A glutamate sits on a helix of the target, one turn from an arginine, placing opposite charges side by side at the binding site. The target is a tRNA ligase phosphodiesterase domain-containing protein from the Parcubacteria group, and the binder is a nanobody. All structures and binding outcomes here are computed predictions, not measurements.

Target sequence: MQSAHPKNPLLRIFWYNETMEKEIMYTAKFVRDPELLLRKFPPKHVRIFAHHSTIAFKPKNVDGIEIGRKSLMKIIGRAYDEKGDALLVENPISENEYPHITLSCADNVPPFYSNELLKKASENNTIEHFDAPEEIEVIEGYFDGKNEVIEKK

Starting binder: QVQLVESGGGLVQAGGSLRLSCAASGFTSSTLLSGWYRQAPGKQRELVAAIFSGGPTTYADFVEGRFTISRGNAKNTVYLQMNSLSVEDTAVYYCATYLWPSSRQITSYWGQGTQVTVSS

Backbone model:
Amino acid sequence: MQSAHPKNPLLRIFWYNETMEKEIMYTAKFVRDPELLLRKFPPKHVRIFAHHSTIAFKPKNVDGIEIGRKSLMKIIGRAYDEKGDALLVENPISENEYPHITLSCADNVPPFYSNELLKKASENNTIEHFDAPEEIEVIEGYFDGKNEVIEKK
Amino acid sequence: QVQLVESGGGLVQAGGSLRLSCAASGFTSSTLLSGWYRQAPGKQRELVAAIFSGGPTTYADFVEGRFTISRGNAKNTVYLQMNSLSVEDTAVYYCATYLWPSSRQITSYWGQGTQVTVSS
Repeated sequence: MQSAHPKNPLLRIFWYNETMEKEIMYTAKFVRDPELLLRKFPPKHVRIFAHHSTIAFKPKNVDGIEIGRKSLMKIIGRAYDEKGDALLVENPISENEYPHITLSCADNVPPFYSNELLKKASENNTIEHFDAPEEIEVIEGYFDGKNEVIEKK
Repeated sequence: QVQLVESGGGLVQAGGSLRLSCAASGFTSSTLLSGWYRQAPGKQRELVAAIFSGGPTTYADFVEGRFTISRGNAKNTVYLQMNSLSVEDTAVYYCATYLWPSSRQITSYWGQGTQVTVSS
């Protein structure tokens, strides 16, 4: 992320706070009905997520998405191991090598482990691929560290 | 404050039955699901059964129709009826409730667990 910032130390403190409040943590396709998703794909682990497929982590802007756009997203496979549990999805605008929804994680496992999980499962040919992929409703937006922004102002 | 208390565990012979209960307090209308997990020695906790706030249920494959999760009517109580128990069902059984948080992570609350021991 490249942005202009002030050289005055006092203005830097203020600029930093304003930047942090406006920083986009990630853009994503957000799951509209996590309960339906979890009924179709019961979680393997105790920490449940089931809420989004990331498009970009800490992007400079939202030019790559249309905030509020609803769509159906195909769930094309699943992988899990002793640490993670993730659905492989069709999200062609995702910057992830393996676009996914994290369903659940074991204790002390962060959800970004799903990237390593799916990479290993792909290399080992252990991803369960679905012949008739389920589709779920998602909505494009971003997370600003505090709120999901899925509606234009 | 959410609080969960399990009861109903114990020692039972293979082929027998047990009924677990989970009494809950401090719940809000934001409950996503309640359920039972189990943990055998040296293993991680694994889902046994879940019941969603709307009533639908789901079960782990290993349950094979032997267990039934249900919710008490006017009570904040969740039950697990366990039939046709085998030694492989021996574990500590935990009640859990998952709530919709104000943050992006679903929050979970757990009971202290109740031991189920199935002897041959």

Numbering runs sequentially along each chain, without an antibody scheme. At the start, binder L32 in CDR1 and F52 and P56 in CDR2 lie against the target helix bearing E35, L38 and R39. In CDR3, Y98 meets target V46 and I48, while R104 reaches target H51, F143 and E148. Each round edits the template, the best binder so far.

Does F52L+R104K strengthen the binder's hold? No, predicted binding is far weaker. Binder F52 rests on target E35, L38 and R39, and binder R104 forms a salt bridge with target E148. The replacements keep hydrophobicity and charge, yet the variant cannot be placed reliably, suggesting that shape matters at one position or both.

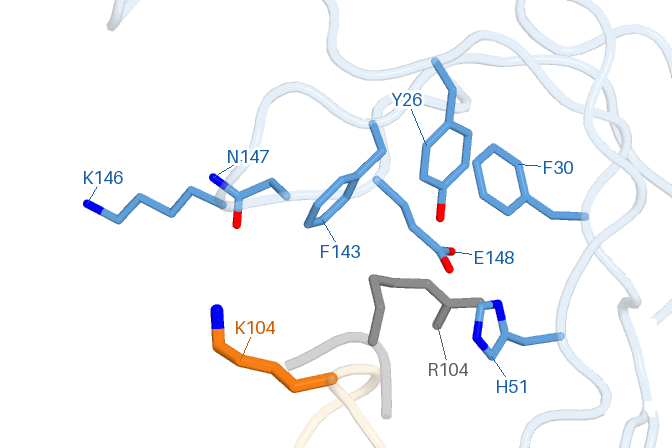
R104K on the template's pose near target H51, F143 and E148, with the old side chain gray, the new one orange and target residues blue. Throughout, dashed lines are the polar contacts of just the one model drawn; the discussion ignores those that don't recur across predictions.

Does F52V+I106A retain, exceed or fall short of the template's binding? It is predicted to fall short. Valine leaves target E35 and L38, keeping R39 and adding P42, while the CDR3 alanine settles against target I48, which isoleucine only grazes. Poorer coverage of the helix is a plausible cause.

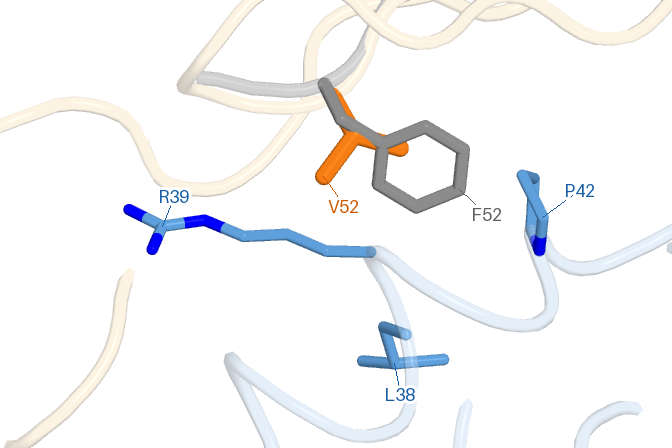
F52V near target L38, R39 and P42, with the old binder laid onto the new pose.

Would ordering F52K+Y98I give a better binder? No, a far worse one is predicted, with no dependable pose. The edits remove the ring lying on the target helix and the tyrosine that hydrogen-bonds to the backbone of target V46. Either loss could be responsible.

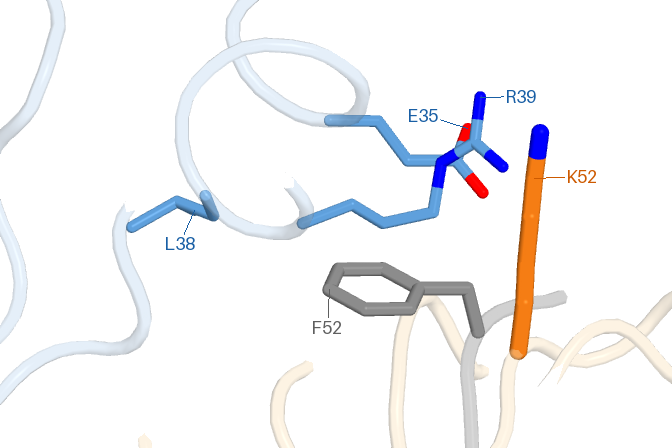
F52K beside target E35, L38 and R39.

Does F52Y+R104N bind more tightly or more loosely than the template? More loosely, as modelled. Tyrosine keeps the helix contacts and adds a hydrogen bond to the backbone of target L38. Asparagine still touches target H51 and F143 and bonds to Y26, but gives up the E148 salt bridge and the backbone bond to H51. Those losses may outweigh the gains here.

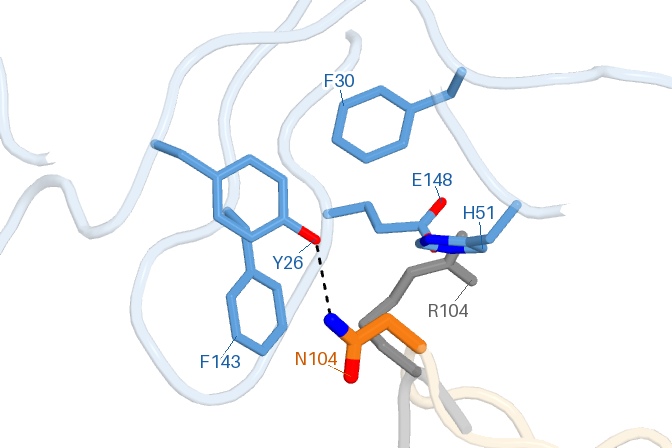
R104N among target Y26, H51, F143 and E148.

Does L32Y+F52E+R104N compromise recognition of the target? Yes, predicted recognition suffers greatly, and no clear pose emerges. Binder L32 and F52 both lie against target E35 in the template, so a glutamate at 52 may be repelled, though the other edits cloud that reading.

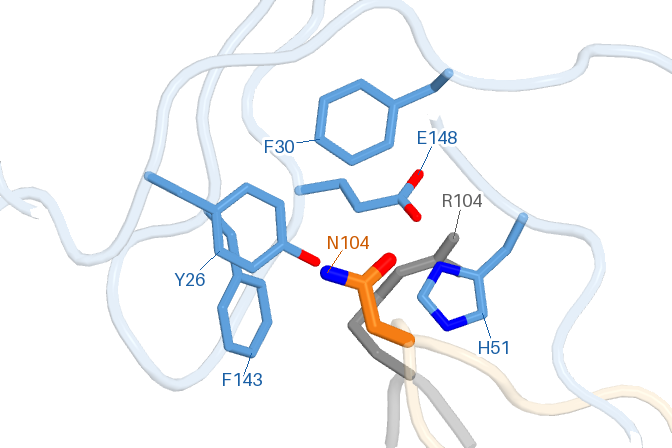
R104N on the template's pose near target Y26, H51, F143 and E148.

Does F52Y+P56W+Y98M strengthen binding? No, computed binding is much weaker and the placement uncertain. A bulky tryptophan replaces the compact proline against target R39, and methionine cannot reproduce tyrosine's hydrogen bond to target V46. Both could contribute.

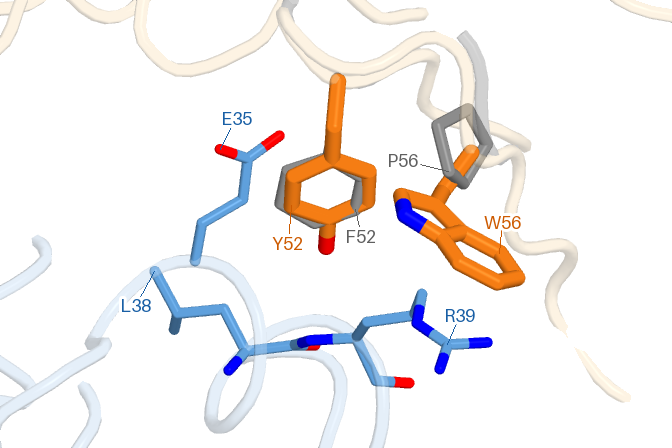
F52Y+P56W beside target E35, L38 and R39.

Does F52I+S53P+Y98F match, beat or trail the template? It trails far behind in the prediction, without a trustworthy pose. Binder S53 only brushes target E35, but proline could distort CDR2. The ring at binder position 52 and the hydroxyl at 98 also disappear, so the cause stays unresolved.

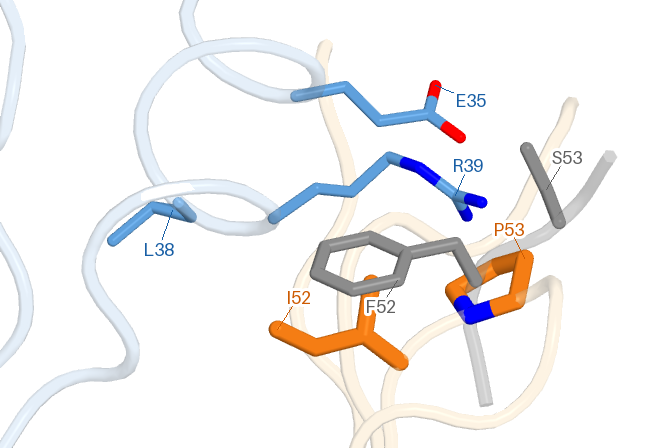
F52I+S53P beside target E35, L38 and R39.

Would L32V+Y98N+R104T be a better binder to order? No, it is expected to be far worse, and its position on the target is unclear. Smaller side chains replace those reaching target E35, V46 and I48, and the patch around H51. Thinning all these contacts at once may be too much.

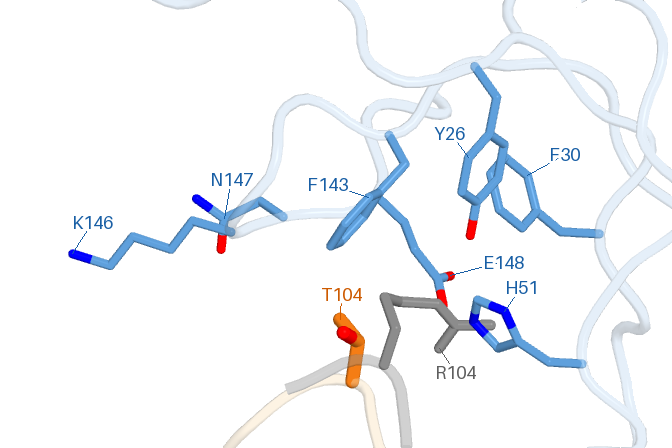
R104T near target Y26, H51, F143 and E148.

Does S53G+G54S+R104G bind more tightly or more loosely? More tightly, as predicted, and it becomes the template. Binder position 54 in CDR2 goes from skimming target E35 to hydrogen-bonding with it, while position 53 stays marginal. Glycine at 104 gives up arginine's packing and salt bridge but bonds to target E148 through its own backbone, so the arginine is dispensable in this setting. A serine hydroxyl suits a carboxylate and may explain the gain, although no edit is isolated.

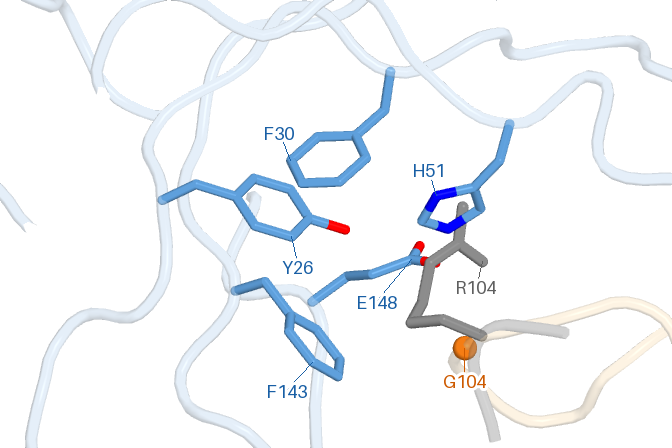
R104G near target Y26, H51, F143 and E148.

Does F52R+Y98S compromise recognition? Yes, severely in the prediction, which settles on no reliable pose. Arginine brings a positive charge to where the phenyl ring meets target L38 and R39, and serine is probably too short to reach target V46 and I48 as tyrosine does.

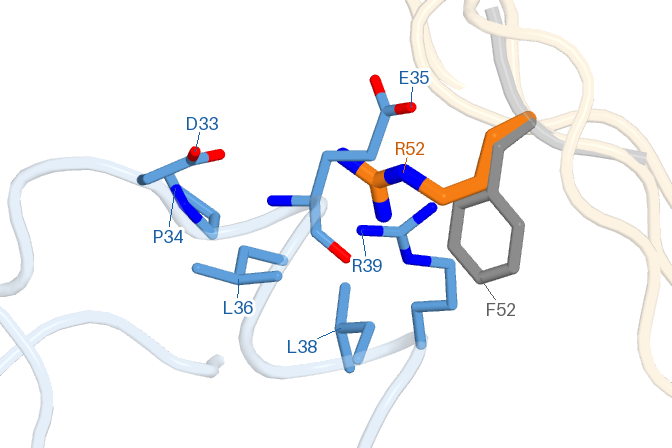
F52R on the template's pose near target E35, L38 and R39.

Does W100I+Q105L strengthen the hold on the target? Yes, predicted binding is stronger, and both CDR3 edits join the template. Isoleucine keeps tryptophan's contact with target P34. Position 105 moves from target F49 to H51 and F143, the rings that binder R104 covers in the starting design. Elsewhere, binder L32 reaches target L38 and binder S54 bonds to target R39, while binder G104 loses its bond to target E148. Nonpolar leucine against those rings plausibly helps, but the credit cannot be divided.

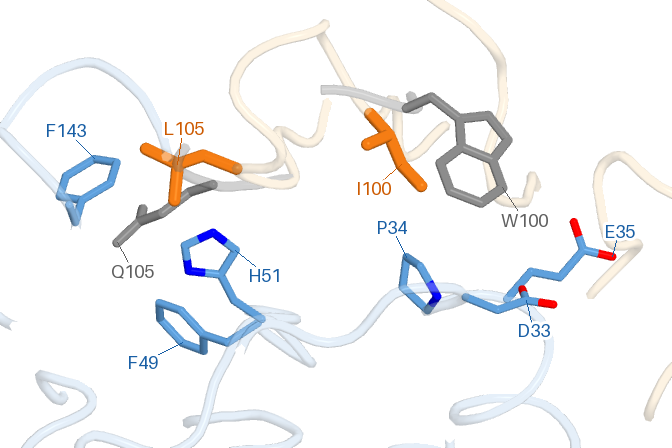
W100I+Q105L near target P34, F49, H51 and F143.

Does L32V+T107V retain, exceed or fall short of the template's binding? It roughly retains it in the model, and the template stays. The shorter valine at 32 keeps target E35 but not L38, and binder I106 slips off target I48. Position 107 in CDR3 has no lasting contact either way. The lost contacts appear to be minor.

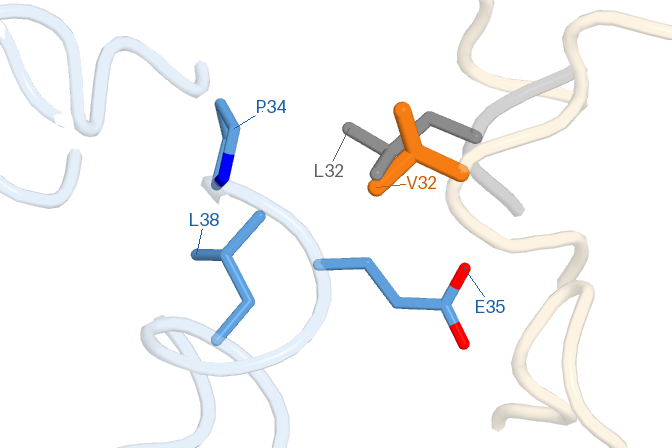
L32V beside target P34, E35 and L38.

Would ordering L32V+L99A give a better binder? No, an equivalent one is predicted, so neither edit is kept. Valine again lets go of target L38, and neither residue at 99 in CDR3 steadily engages the target. Binder Q44, L105 and I106 lose contacts with target E82, F143 and I48 respectively, at little apparent cost.

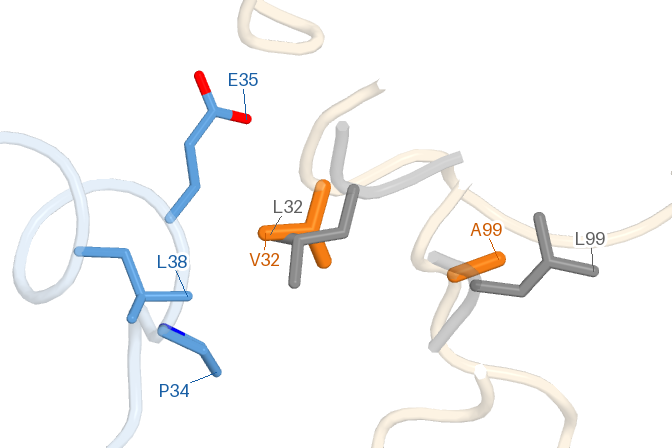
L32V+L99A, with target P34, E35 and L38.

Does L32G+L33V+P56K bind more tightly or more loosely? Far more loosely, as computed. Glycine leaves target E35 and L38, position 33 grazes target E35 instead of I48, and lysine sits against target R39 as proline does, now with a like charge. Binder S54 loses all its hydrogen bonds to target E35 and R39. That disruption likely outweighs new contacts from binder G53 and I100 to target E35, and from binder S103 to target E148.

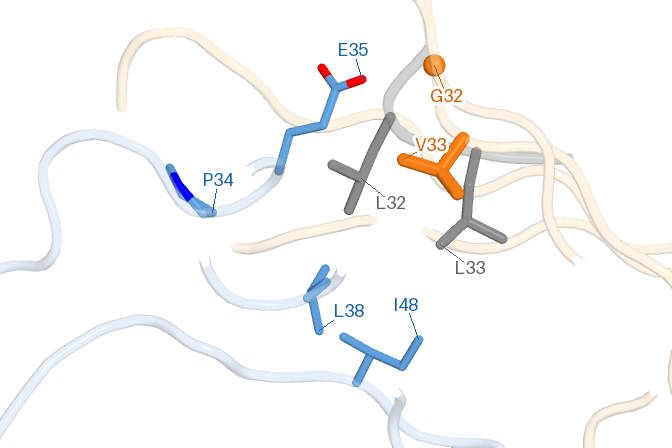
L32G+L33V near target P34, E35, L38 and I48.

Does S54D+L105T compromise recognition? Yes, predicted recognition drops sharply. Aspartate forms a salt bridge with target R39, but puts a negative charge beside target E35, where serine offers hydrogen bonds. Threonine fails to hold target H51 and F143, and binder L32 leaves target L38. Repulsion and lost packing may both be at work.

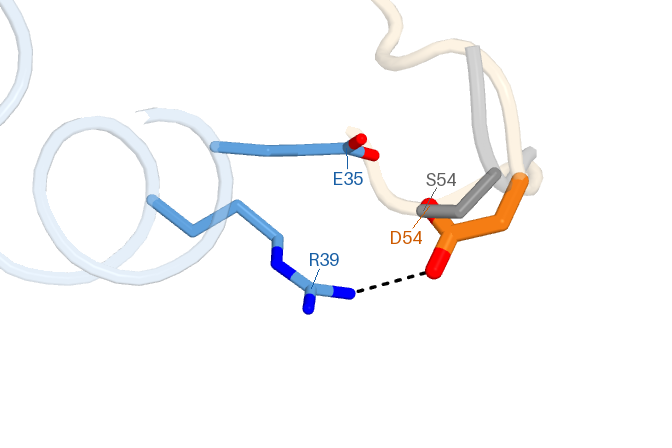
S54D beside target E35 and R39.

Does S103T+L105Y+I106L strengthen binding? No, modelled binding is far weaker. Position 103 remains at the fringe near target E148, and position 106 keeps target I48. Tyrosine, however, abandons target H51 and F143 and only skims F49. Binder L32 and Y98 also lose packing with target L38 and V46, and binder S54 its bond to target R39. The larger ring may not fit where leucine does.

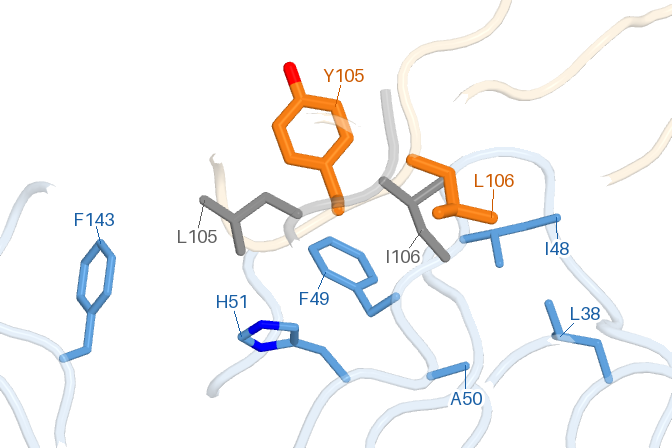
I106L+L105Y near target I48, F49, H51 and F143.

Does L32R+S54E+I100M match, beat or trail the template? It is predicted to trail. Arginine and glutamate both disengage from the target helix that leucine and serine hold, and methionine shifts from target P34 to E35. Binder S103 and G104 gain bonds to target E148, while binder L105 and I106 lose target F143 and I48. Long charged side chains seem poorly suited to the helix's mixed charges.

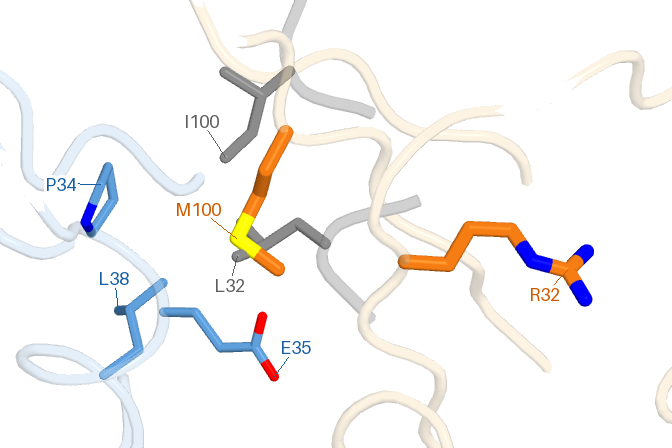
L32R+I100M near target P34, E35 and L38.

The best design overall carries S53G+G54S+W100I+R104G+Q105L. It is predicted to bind far better than the start, with a confidently modelled interface.

Final binder: QVQLVESGGGLVQAGGSLRLSCAASGFTSSTLLSGWYRQAPGKQRELVAAIFGSGPTTYADFVEGRFTISRGNAKNTVYLQMNSLSVEDTAVYYCATYLIPSSGLITSYWGQGTQVTVSS

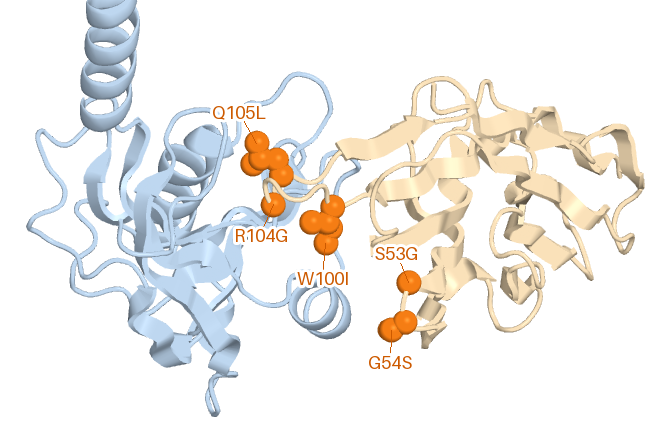
The final complex, with the target pale blue, the binder pale orange and side chains that differ from the start as orange spheres.

The predictions favor a binder that covers the target helix with a phenyl ring at 52, a proline at 56 and an aliphatic residue at 32, where leucine or valine serves. At binder position 54 they favor a small neutral hydroxyl that can bond to both target E35 and R39. On the target's loops, V46 and I48 are held by binder Y98, helped by I106 and by Y37 and W110 of the framework. Medium nonpolar side chains complete the interface, with binder I100 on target P34 and binder L105 on target H51 and F143.

The predictions argue against replacing binder F52 or Y98, putting an acid at 54, using glycine or arginine at 32, enlarging 56, or making 105 short and polar or bulky and aromatic. Every round combines edits, so these preferences are inferred from patterns across the variants.